The target is the type I-MYXAN CRISPR-associated protein Cas6/Cmx6 from an unclassified Nostoc, possibly a single domain of it: MDLIFNLIGETVPLDHGHELFSAIAHFEPELHKLNTVGIHTIVGIPKEGVIQLTKNSRLRIRLPVDQVRLVYPLAGKSLKIGKHTIRLGIPEIYLLEPAERLRSRIVIIQGYQEPGC

The starting design is a 93-residue minibinder: QLPRRYPAEFNVYNMKPGTGKAYLYELGPDQTDIDIDDYEPEEVDYTITSSGKLRLDSVKADKRYALVLEVDKSNSQNAFIEFGGVRHPLEPV

This is the structural model for those sequences.
């Protein structure tokens, strides 16, 4: 399942994945031990080194239904992501349905070196 | 000069080994999210190895893409792709 939080704030770093996970794990350190929780990339308007948040930007967290109690208390908390700060609203619950396609809204291909070269 | 294309590899989790079709939607500098129904993707083959590696045959380096993978419905939940050192969930669509 996914928990989907509204975001209150202006910006996050362009590459925020590690710092976002760390900010969330500050409130729930057990997340460092779990392999069942993931955080969707926050989408917004990219500018020089940052992403500008829009009214449609969300923090979306993938987790098992029986672990929702670890993450739901993030509601109303402020997250420091590098030098940026965002606040979380009340989350919506989204139950996944089986499908024949999987999507990542953004993937980043960075620093790839060709094998054997 | 033409952009170079490379095979790309990602760690993936909770996905069965196999092959299939992937669809790459190159994102422009101001694109943050796209309605994939409005765009034509590049189609490439993917392979998922028994060691949990997703391989794409050909991508441009230093680009952002929206990525869509064709999968079996039984393999469509609880899947993750790793990039930037962080596990990112894949969305059933």
């Amino acid at each position: 399942m996914d928990l989907i939080f509204n975001l209150i704030g202006e910006t996050v770093p362009l590459d925020h994945g590690h710092e976002l996970f760390s900010a969330i794990a500050h409130f729930e350190p057990e997340l460092h031990k779990l392999n069942t929780v993931g955080i969707h990339t926050i989408v917004g308007i990219p500018k020089e080194g940052v992403i500008q948040l829009t009214k449609n930007s969300r923090l979306r967290i993938r987790l098992p239904v029986d672990q929702v109690r670890l993450v739901y208390p993030l509601a109303g908390k402020s997250l420091k992501i590098g030098k940026h700060t965002i606040r979380l609203g009340i989350p919506e619950i989204y139950l996944l349905e089986p499908a024949e396609r999987l999507r990542s809204r953004i993937v980043i291909i960075q620093g790839y070196q060709e094998p054997g070269c | 000069q033409l952009p170079r294309r490379y095979p790309a590899e990602f760690n993936v989790y909770n996905m069965k080994p196999g092959t299939g079709k992937a669809y790459l939607y190159e994102l422009g500098p101001d694109q943050t999210d796209i309605d994939i129904d409005d765009y034509e993707p590049e189609e490439v083959d993917y392979t998922i190895t028994s060691s949990g590696k997703l391989r794409l045959d050909s991508v441009k380096a230093d680009k952002r893409y929206a990525l869509v993978l064709e999968v079996d419905k039984s393999n469509s939940q609880n899947a993750f792709i790793e990039f930037g050192g962080v596990r990112h969930p894949l969305e059933p669509v």

The site centres on target residues Glu100 to Ile109, which pair backbone to backbone with the binder's strand 5 and the loop after it. This stretch offers charged side chains at Arg101, Arg103 and Arg105, followed by hydrophobic Ile106 to Ile109. Binder strands 6 and 7 also reach target residues Asn35 to His40 and Arg62. All structures and binding effects here are inferred by computation, not observed.

## Design 1: D33E/F83L

The binder's loop residue Asp33 forms salt bridges with target Arg103 and Arg105, while Phe83, in strand 6, rests on target Ile106, Val107 and Ile108. With both mutated, the design is far inferior to the start by the score. Glu33 meets Val43 but bridges only to Arg103, and Leu83 retains only Val107. Either loss could be responsible.

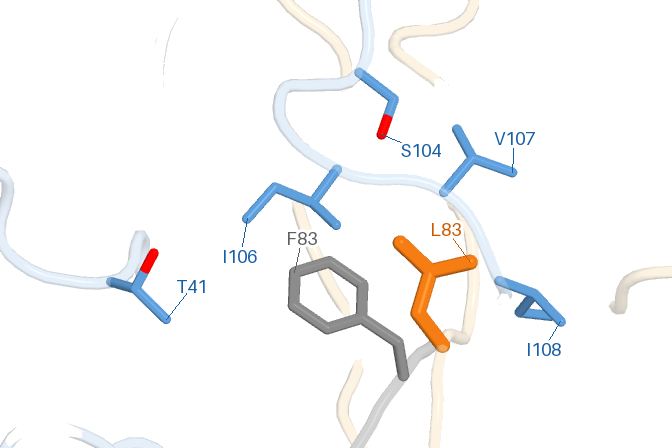
F83L beside target Ile106, Val107 and Ile108, with the old side chain gray, the new one orange and target residues blue. In every panel, a dashed line is a polar contact in that particular model; the text goes by what most predictions agree on, which may be fewer bonds.

## Design 2: A66S

Ala66, in strand 5, only grazes target Arg103, Ser104 and Arg105. Serine here is superior by the score, making this the best design so far. Ser66 hydrogen-bonds to Arg103 and to the backbone of Ser104 and Arg105. A small hydroxyl group probably satisfies these polar neighbours without crowding the paired strands.

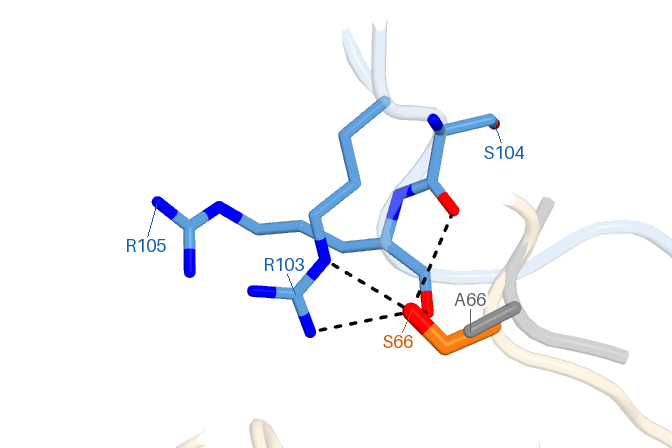
A66S beside target Arg103, Ser104 and Arg105.

## Design 3: P29Y/F83M

The binder's loop residue Pro29 brushes target Pro46, and Phe83 covers Ile106 to Ile108. The pair of mutations proves inferior by the score and is dropped. Tyr29 finds no lasting partner, and Met83 loses Ile108. A flexible chain may cover this patch less well than a ring, although two positions have changed.

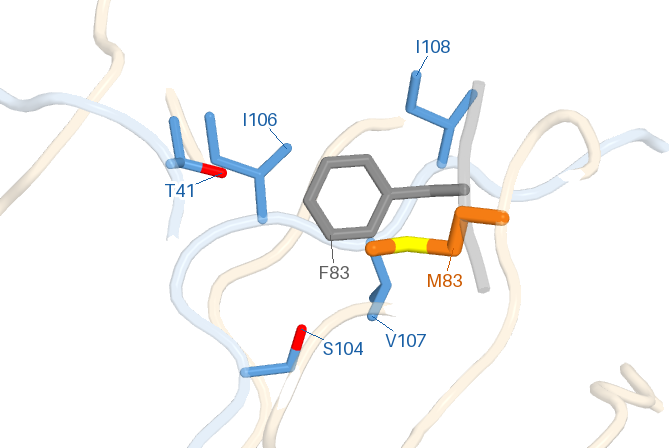
F83M beside target Ile106, Val107 and Ile108.

## Design 4: P29Y

Pro29, with its faint contact to target Pro46, now changes alone. By the score this is level with the best design so far, which stays. Tyr29 also hardly reaches the target, pointing to F83M as the likely cost in design 3.

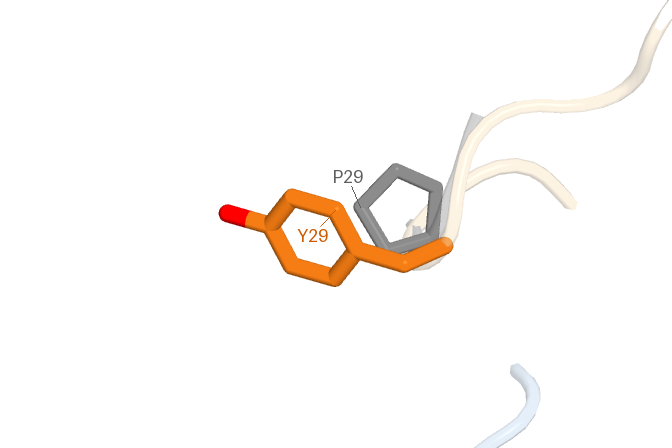
P29Y, with no target residue near enough to draw.

## Design 5: F80N

Phe80, in strand 6, lies against target Val37, Gly38 and Arg62. Asparagine leaves the score essentially unchanged and is not kept. Asn80 only skims that surface, but binder Tyr13 now meets target Asn35, and binder Asn78 hydrogen-bonds to the backbone of target Met1. Such gains may offset the lost packing.

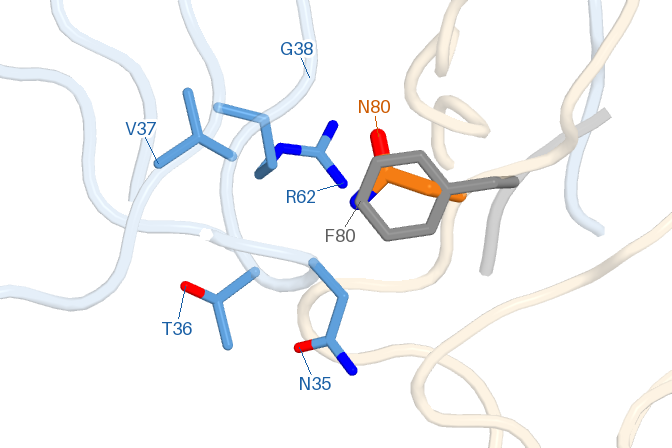
F80N beside target Thr36, Val37, Gly38 and Arg62.

## Design 6: F80L

The same Phe80, on target Val37, Gly38 and Arg62, becomes leucine. The result is superior by the score and becomes the best design so far, carrying A66S/F80L. Leu80 keeps all three contacts and adds Thr36, while the Tyr13 and Asn78 contacts appear again. Both replacements may make room for neighbours, but only leucine also preserves the packing.

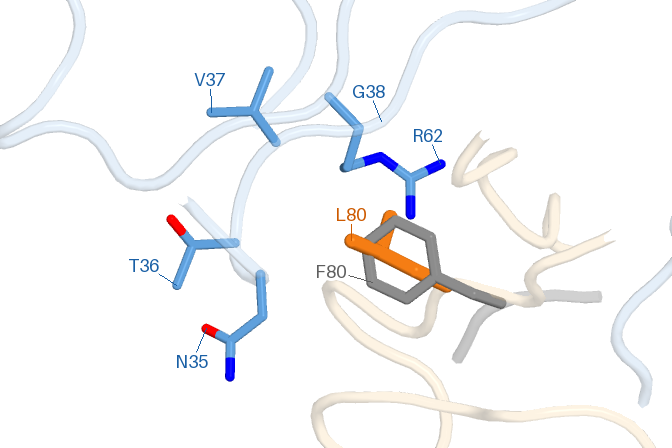
F80L beside target Thr36, Val37, Gly38 and Arg62.

## Design 7: D62N/F83Y

Asp62, in strand 5, shares a backbone hydrogen bond with target Ile109, and Phe83 sits on Ile106 to Ile108. The score ties with the best design so far, and neither mutation is kept. Asn62 loosens from Ile109, while Tyr83 holds all three partners and bonds to the Ile106 backbone. The effects could be small or could cancel.

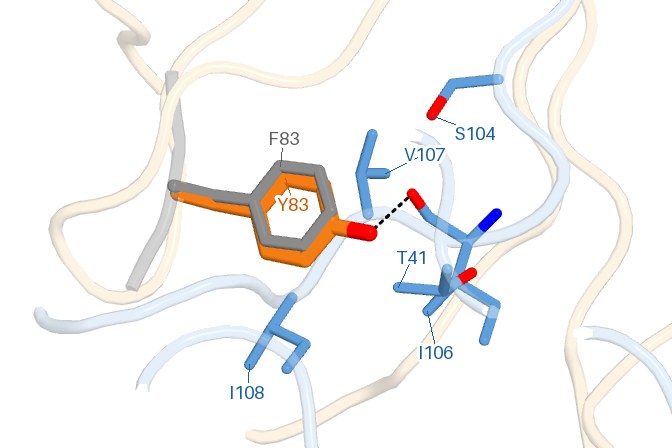
F83Y beside target Ile106, Val107 and Ile108.

## Design 8: L67E/F83W

Leu67, in strand 5, pairs with the backbone of target Ser104 and contacts Val107, which Phe83 covers along with Ile106 and Ile108. By the score, this design is far inferior. The binder shifts on the target, Glu67 loses the backbone bond, and Trp83 loses Val107. A charge beside a hydrophobic patch and a bulkier ring are both plausible causes.

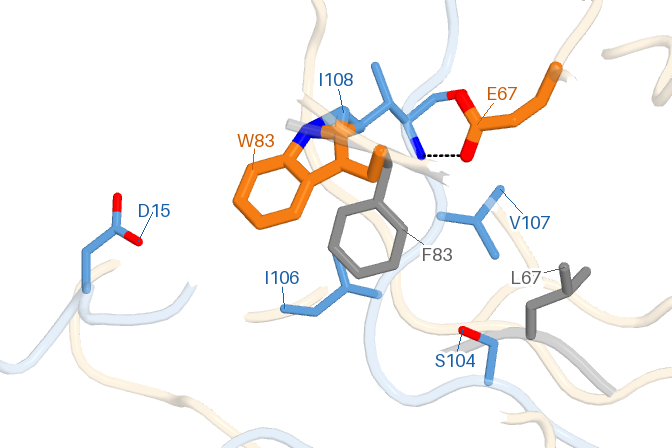
L67E/F83W near target Ser104, Ile106, Val107 and Ile108.

## Design 9: Y6L/L27F

Two binder loop residues change: Tyr6, which leans on target Tyr112, and Leu27, which touches target Ile106. Together the mutations are inferior by the score and are discarded. Leu6 meets Gly111 instead of Tyr112, and Phe27 stays on Ile106. Losing an aromatic pairing might matter, but so might the added bulk at 27.

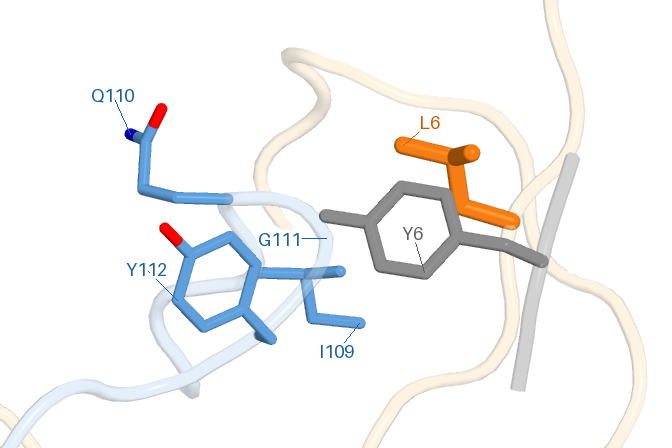
Y6L beside target Gly111 and Tyr112.

## Design 10: F10A

Phe10, in strand 1, lies across target Val107 and Ile109. Cutting it back to alanine gives a design far inferior by the score. Ala10 makes no persistent target contact, and binder Phe83 also loses Ile106 and Ile108. The ring appears both to cover the target and to support the surrounding hydrophobic cluster.

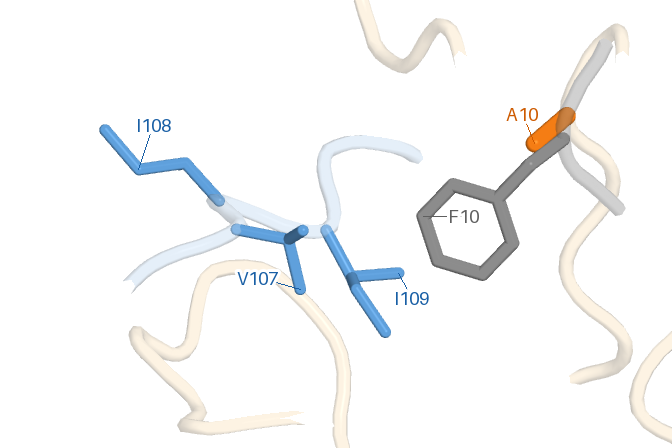
F10A beside target Val107, Ile108 and Ile109.

## Design 11: T32I/V68K

The backbone of loop residue Thr32 hydrogen-bonds to target Arg105, and Val68, in strand 5, lies against target Arg101 and Arg103. This combination is superior by the score and joins A66S/F80L in the best design so far. Ile32 nestles against target Val43 and Ile51, whereas Lys68 makes only glancing contact. The new hydrophobic packing is an appealing explanation, but neither mutation is tested alone.

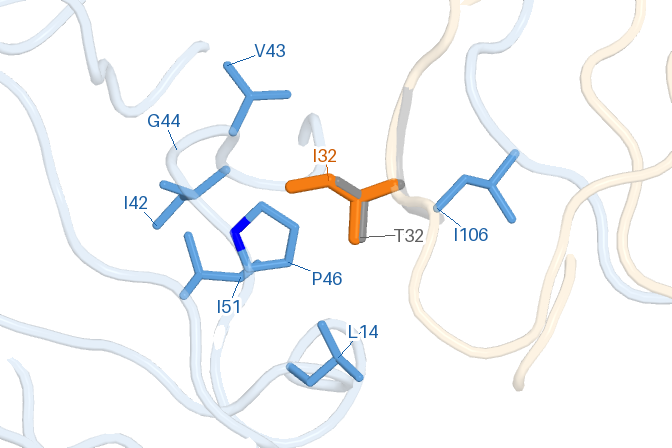
T32I beside target Val43, Ile51 and Ile106.

## Design 12: F83Y

Phe83, still on target Ile106 to Ile108, is the only residue changed. The design is comparable by the score and is not adopted. Tyr83 preserves the packing and again bonds to the Ile106 backbone. The ring seems to do the work, with no net benefit from the hydroxyl.

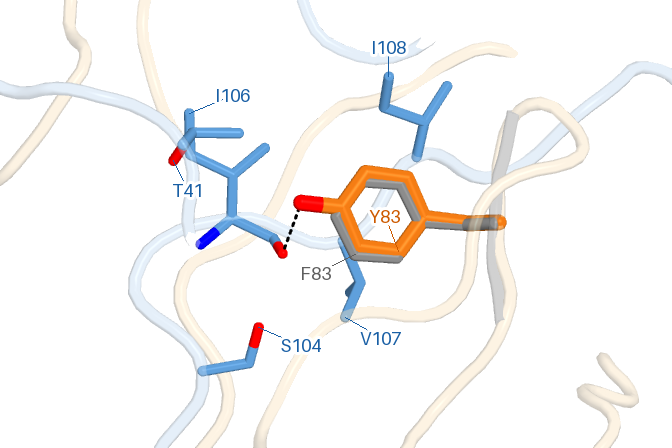
F83Y beside target Ile106, Val107 and Ile108.

## Design 13: L27F

Leu27, which contacts target Ile106, becomes phenylalanine on its own. The score marks this as inferior to the best design so far. Phe27 still touches Ile106, so the contacts do not explain the decline. This mutation may account for some of the loss in design 9.

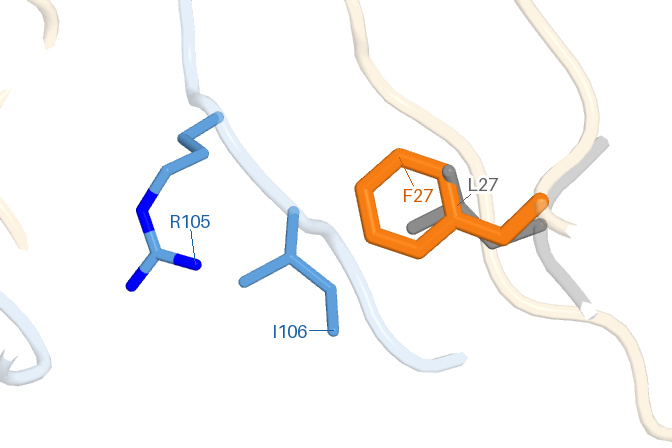
L27F beside target Arg105 and Ile106.

## Design 14: D62N/F83Y

This pair returns on the updated binder, where Asp62 bonds to the backbone of target Ile109 and Gly111, and Phe83 covers Ile106 to Ile108. Again the score is about even, and neither is kept. Asn62 retains both bonds, and Tyr83 keeps its packing and adds the Ile106 bond. Both seem to be adequate stand-ins.

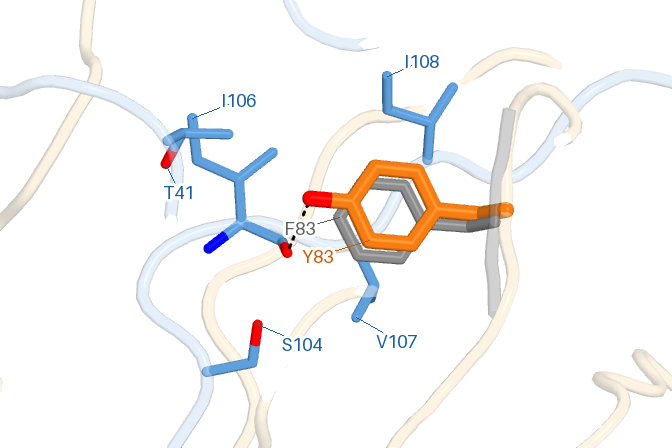
F83Y beside target Ile106, Val107 and Ile108.

## Design 15: D62N/K63R

Strand 5 neighbours Asp62 and Lys63 both pair with the backbone of target Ile109, and Asp62 also bonds to Gly111. The design is on a par by the score, so the best design so far stands. Asn62 and Arg63 keep all these bonds, as might be expected when the main chain makes most of them.

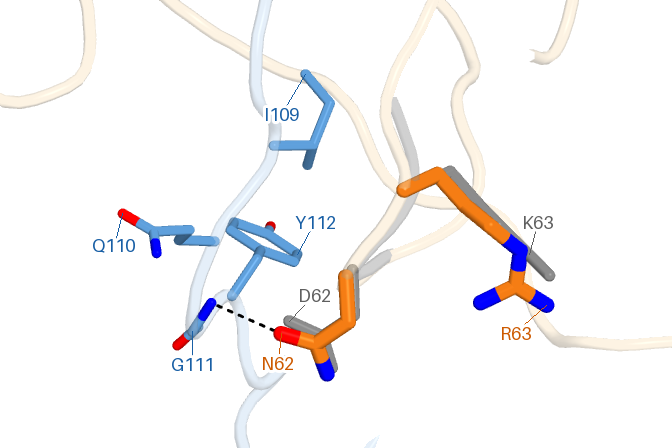
D62N/K63R beside target Ile109, Gln110 and Gly111.

## Design 16: D62E/R64L

Asp62 holds the backbone of target Ile109 and Gly111, while Arg64, on the same strand, lightly touches Ile106 to Ile108. These mutations come out inferior by the score and are set aside. Leu64 gains packing on Ile108, but Glu62 has no stable target contact. The longer acid may fit poorly, though R64L could also contribute.

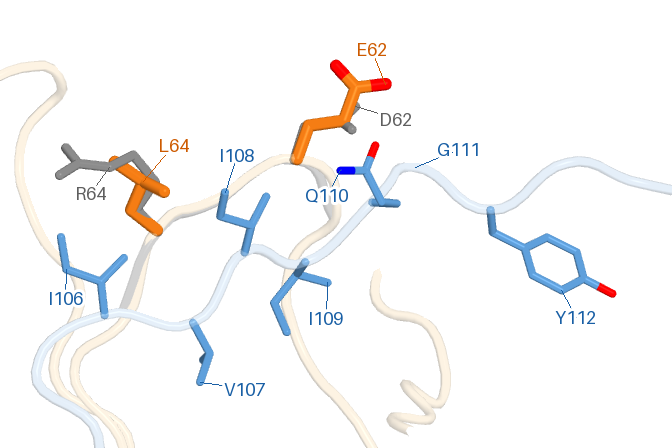
D62E/R64L near target Ile108, Ile109 and Gly111.

## Design 17: D62N

Asp62, bonded to target Ile109 and Gly111, now changes alone. By the score there is no appreciable difference, and aspartate stays. Asn62 only brushes Ile109 to Gly111 this time. Neither the charge nor these bonds seem essential, which argues against blaming design 16 simply on their loss.

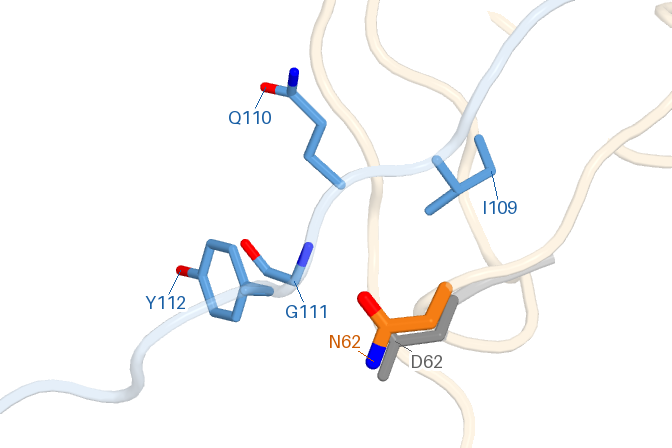
D62N beside target Ile109, Gln110 and Gly111.

## Design 18: I32D/K68V

Binder Ile32 rests on target Val43 and Ile51, while Lys68 skims Arg101 to Arg103. Introducing aspartate and restoring valine is inferior by the score, so both are dropped. Asp32 trades hydrophobic packing for a salt bridge with Arg105, and Val68 regains Arg101 and Arg103. This fits a hydrophobic preference at 32, but a benefit from Lys68 fits too.

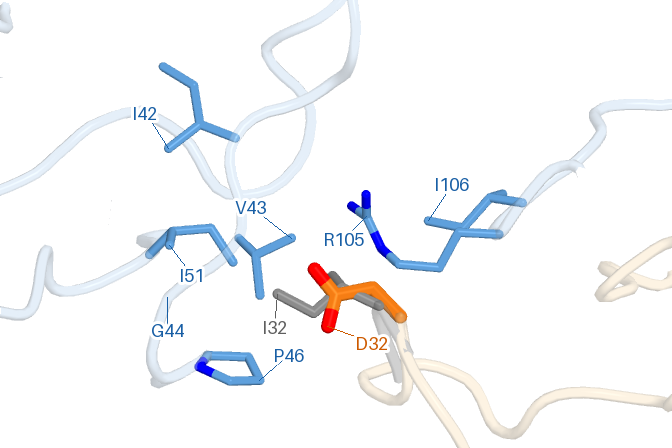
I32D beside target Val43, Ile51 and Arg105.

## Design 19: S66D

Binder Ser66 hydrogen-bonds to target Arg103 and the backbone of Ser104 and Arg105. Aspartate is inferior by the score, and serine remains. Asp66 forms a salt bridge with Arg103 and bonds to the Ile106 backbone, but serine's backbone partners are lost, and binder Asp33 switches its bridge from Arg103 to Arg105. The two acids may compete for one arginine.

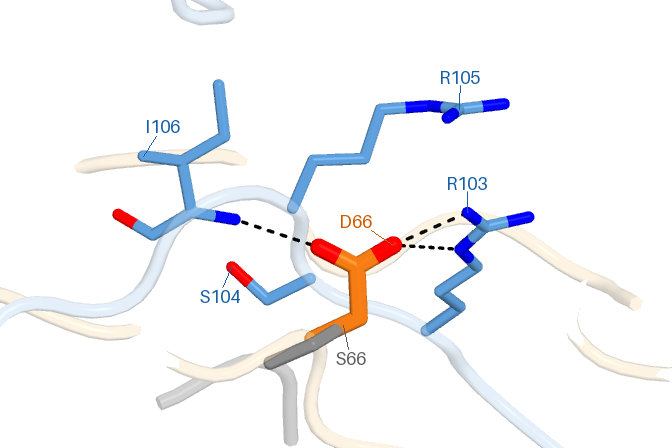
S66D beside target Arg103, Ser104, Arg105 and Ile106.

## The overall best

Design 11, carrying T32I/A66S/V68K/F80L, is the best overall. It is far superior to the start by the score, and its interface is predicted with confidence.

Its sequence is: QLPRRYPAEFNVYNMKPGTGKAYLYELGPDQIDIDIDDYEPEEVDYTITSSGKLRLDSVKADKRYSLKLEVDKSNSQNALIEFGGVRHPLEPV

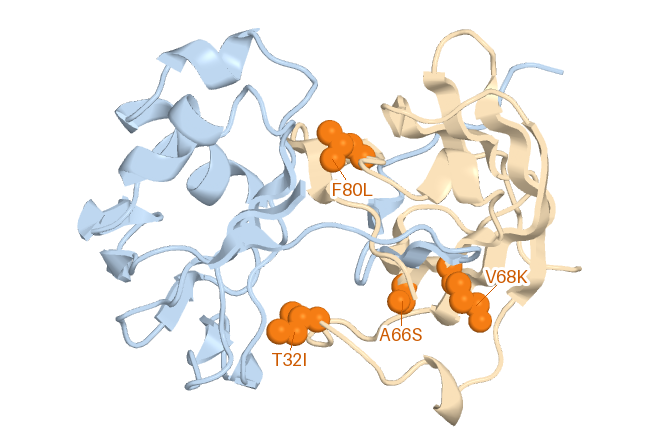
The final complex, with the target pale blue, the binder pale orange and side chains that differ from the start as orange spheres.

## What this target wants from a binder

The predictions favor a binder that pairs its backbone with target Glu100 to Ile109 and covers the hydrophobic end of that stretch. Binder position 10 needs a large hydrophobic side chain such as phenylalanine, and position 83 appears to suit phenylalanine or tyrosine. Leucine at 27 and 67 completes this cluster.

Near target Arg103 to Arg105, the predictions favor a small, neutral hydrogen-bonding serine at binder position 66, with Asp33 supplying a salt bridge. Leucine at 80 suits the surface around target Gly38 and Arg62. Ile32, against target Val43 and Ile51, is favored together with Lys68. Position 29 tolerates tyrosine, 62 asparagine and 63 arginine, all without predicted gain.

The clearest substitutions to avoid are alanine at 10, phenylalanine at 27 and aspartate at 66, and probably methionine at 83. D33E/F83L, L67E/F83W, D62E/R64L and I32D/K68V are disfavored as pairs. Even on this arginine-rich surface, a new salt bridge does not guarantee better predicted binding when existing packing or hydrogen bonds are given up for it.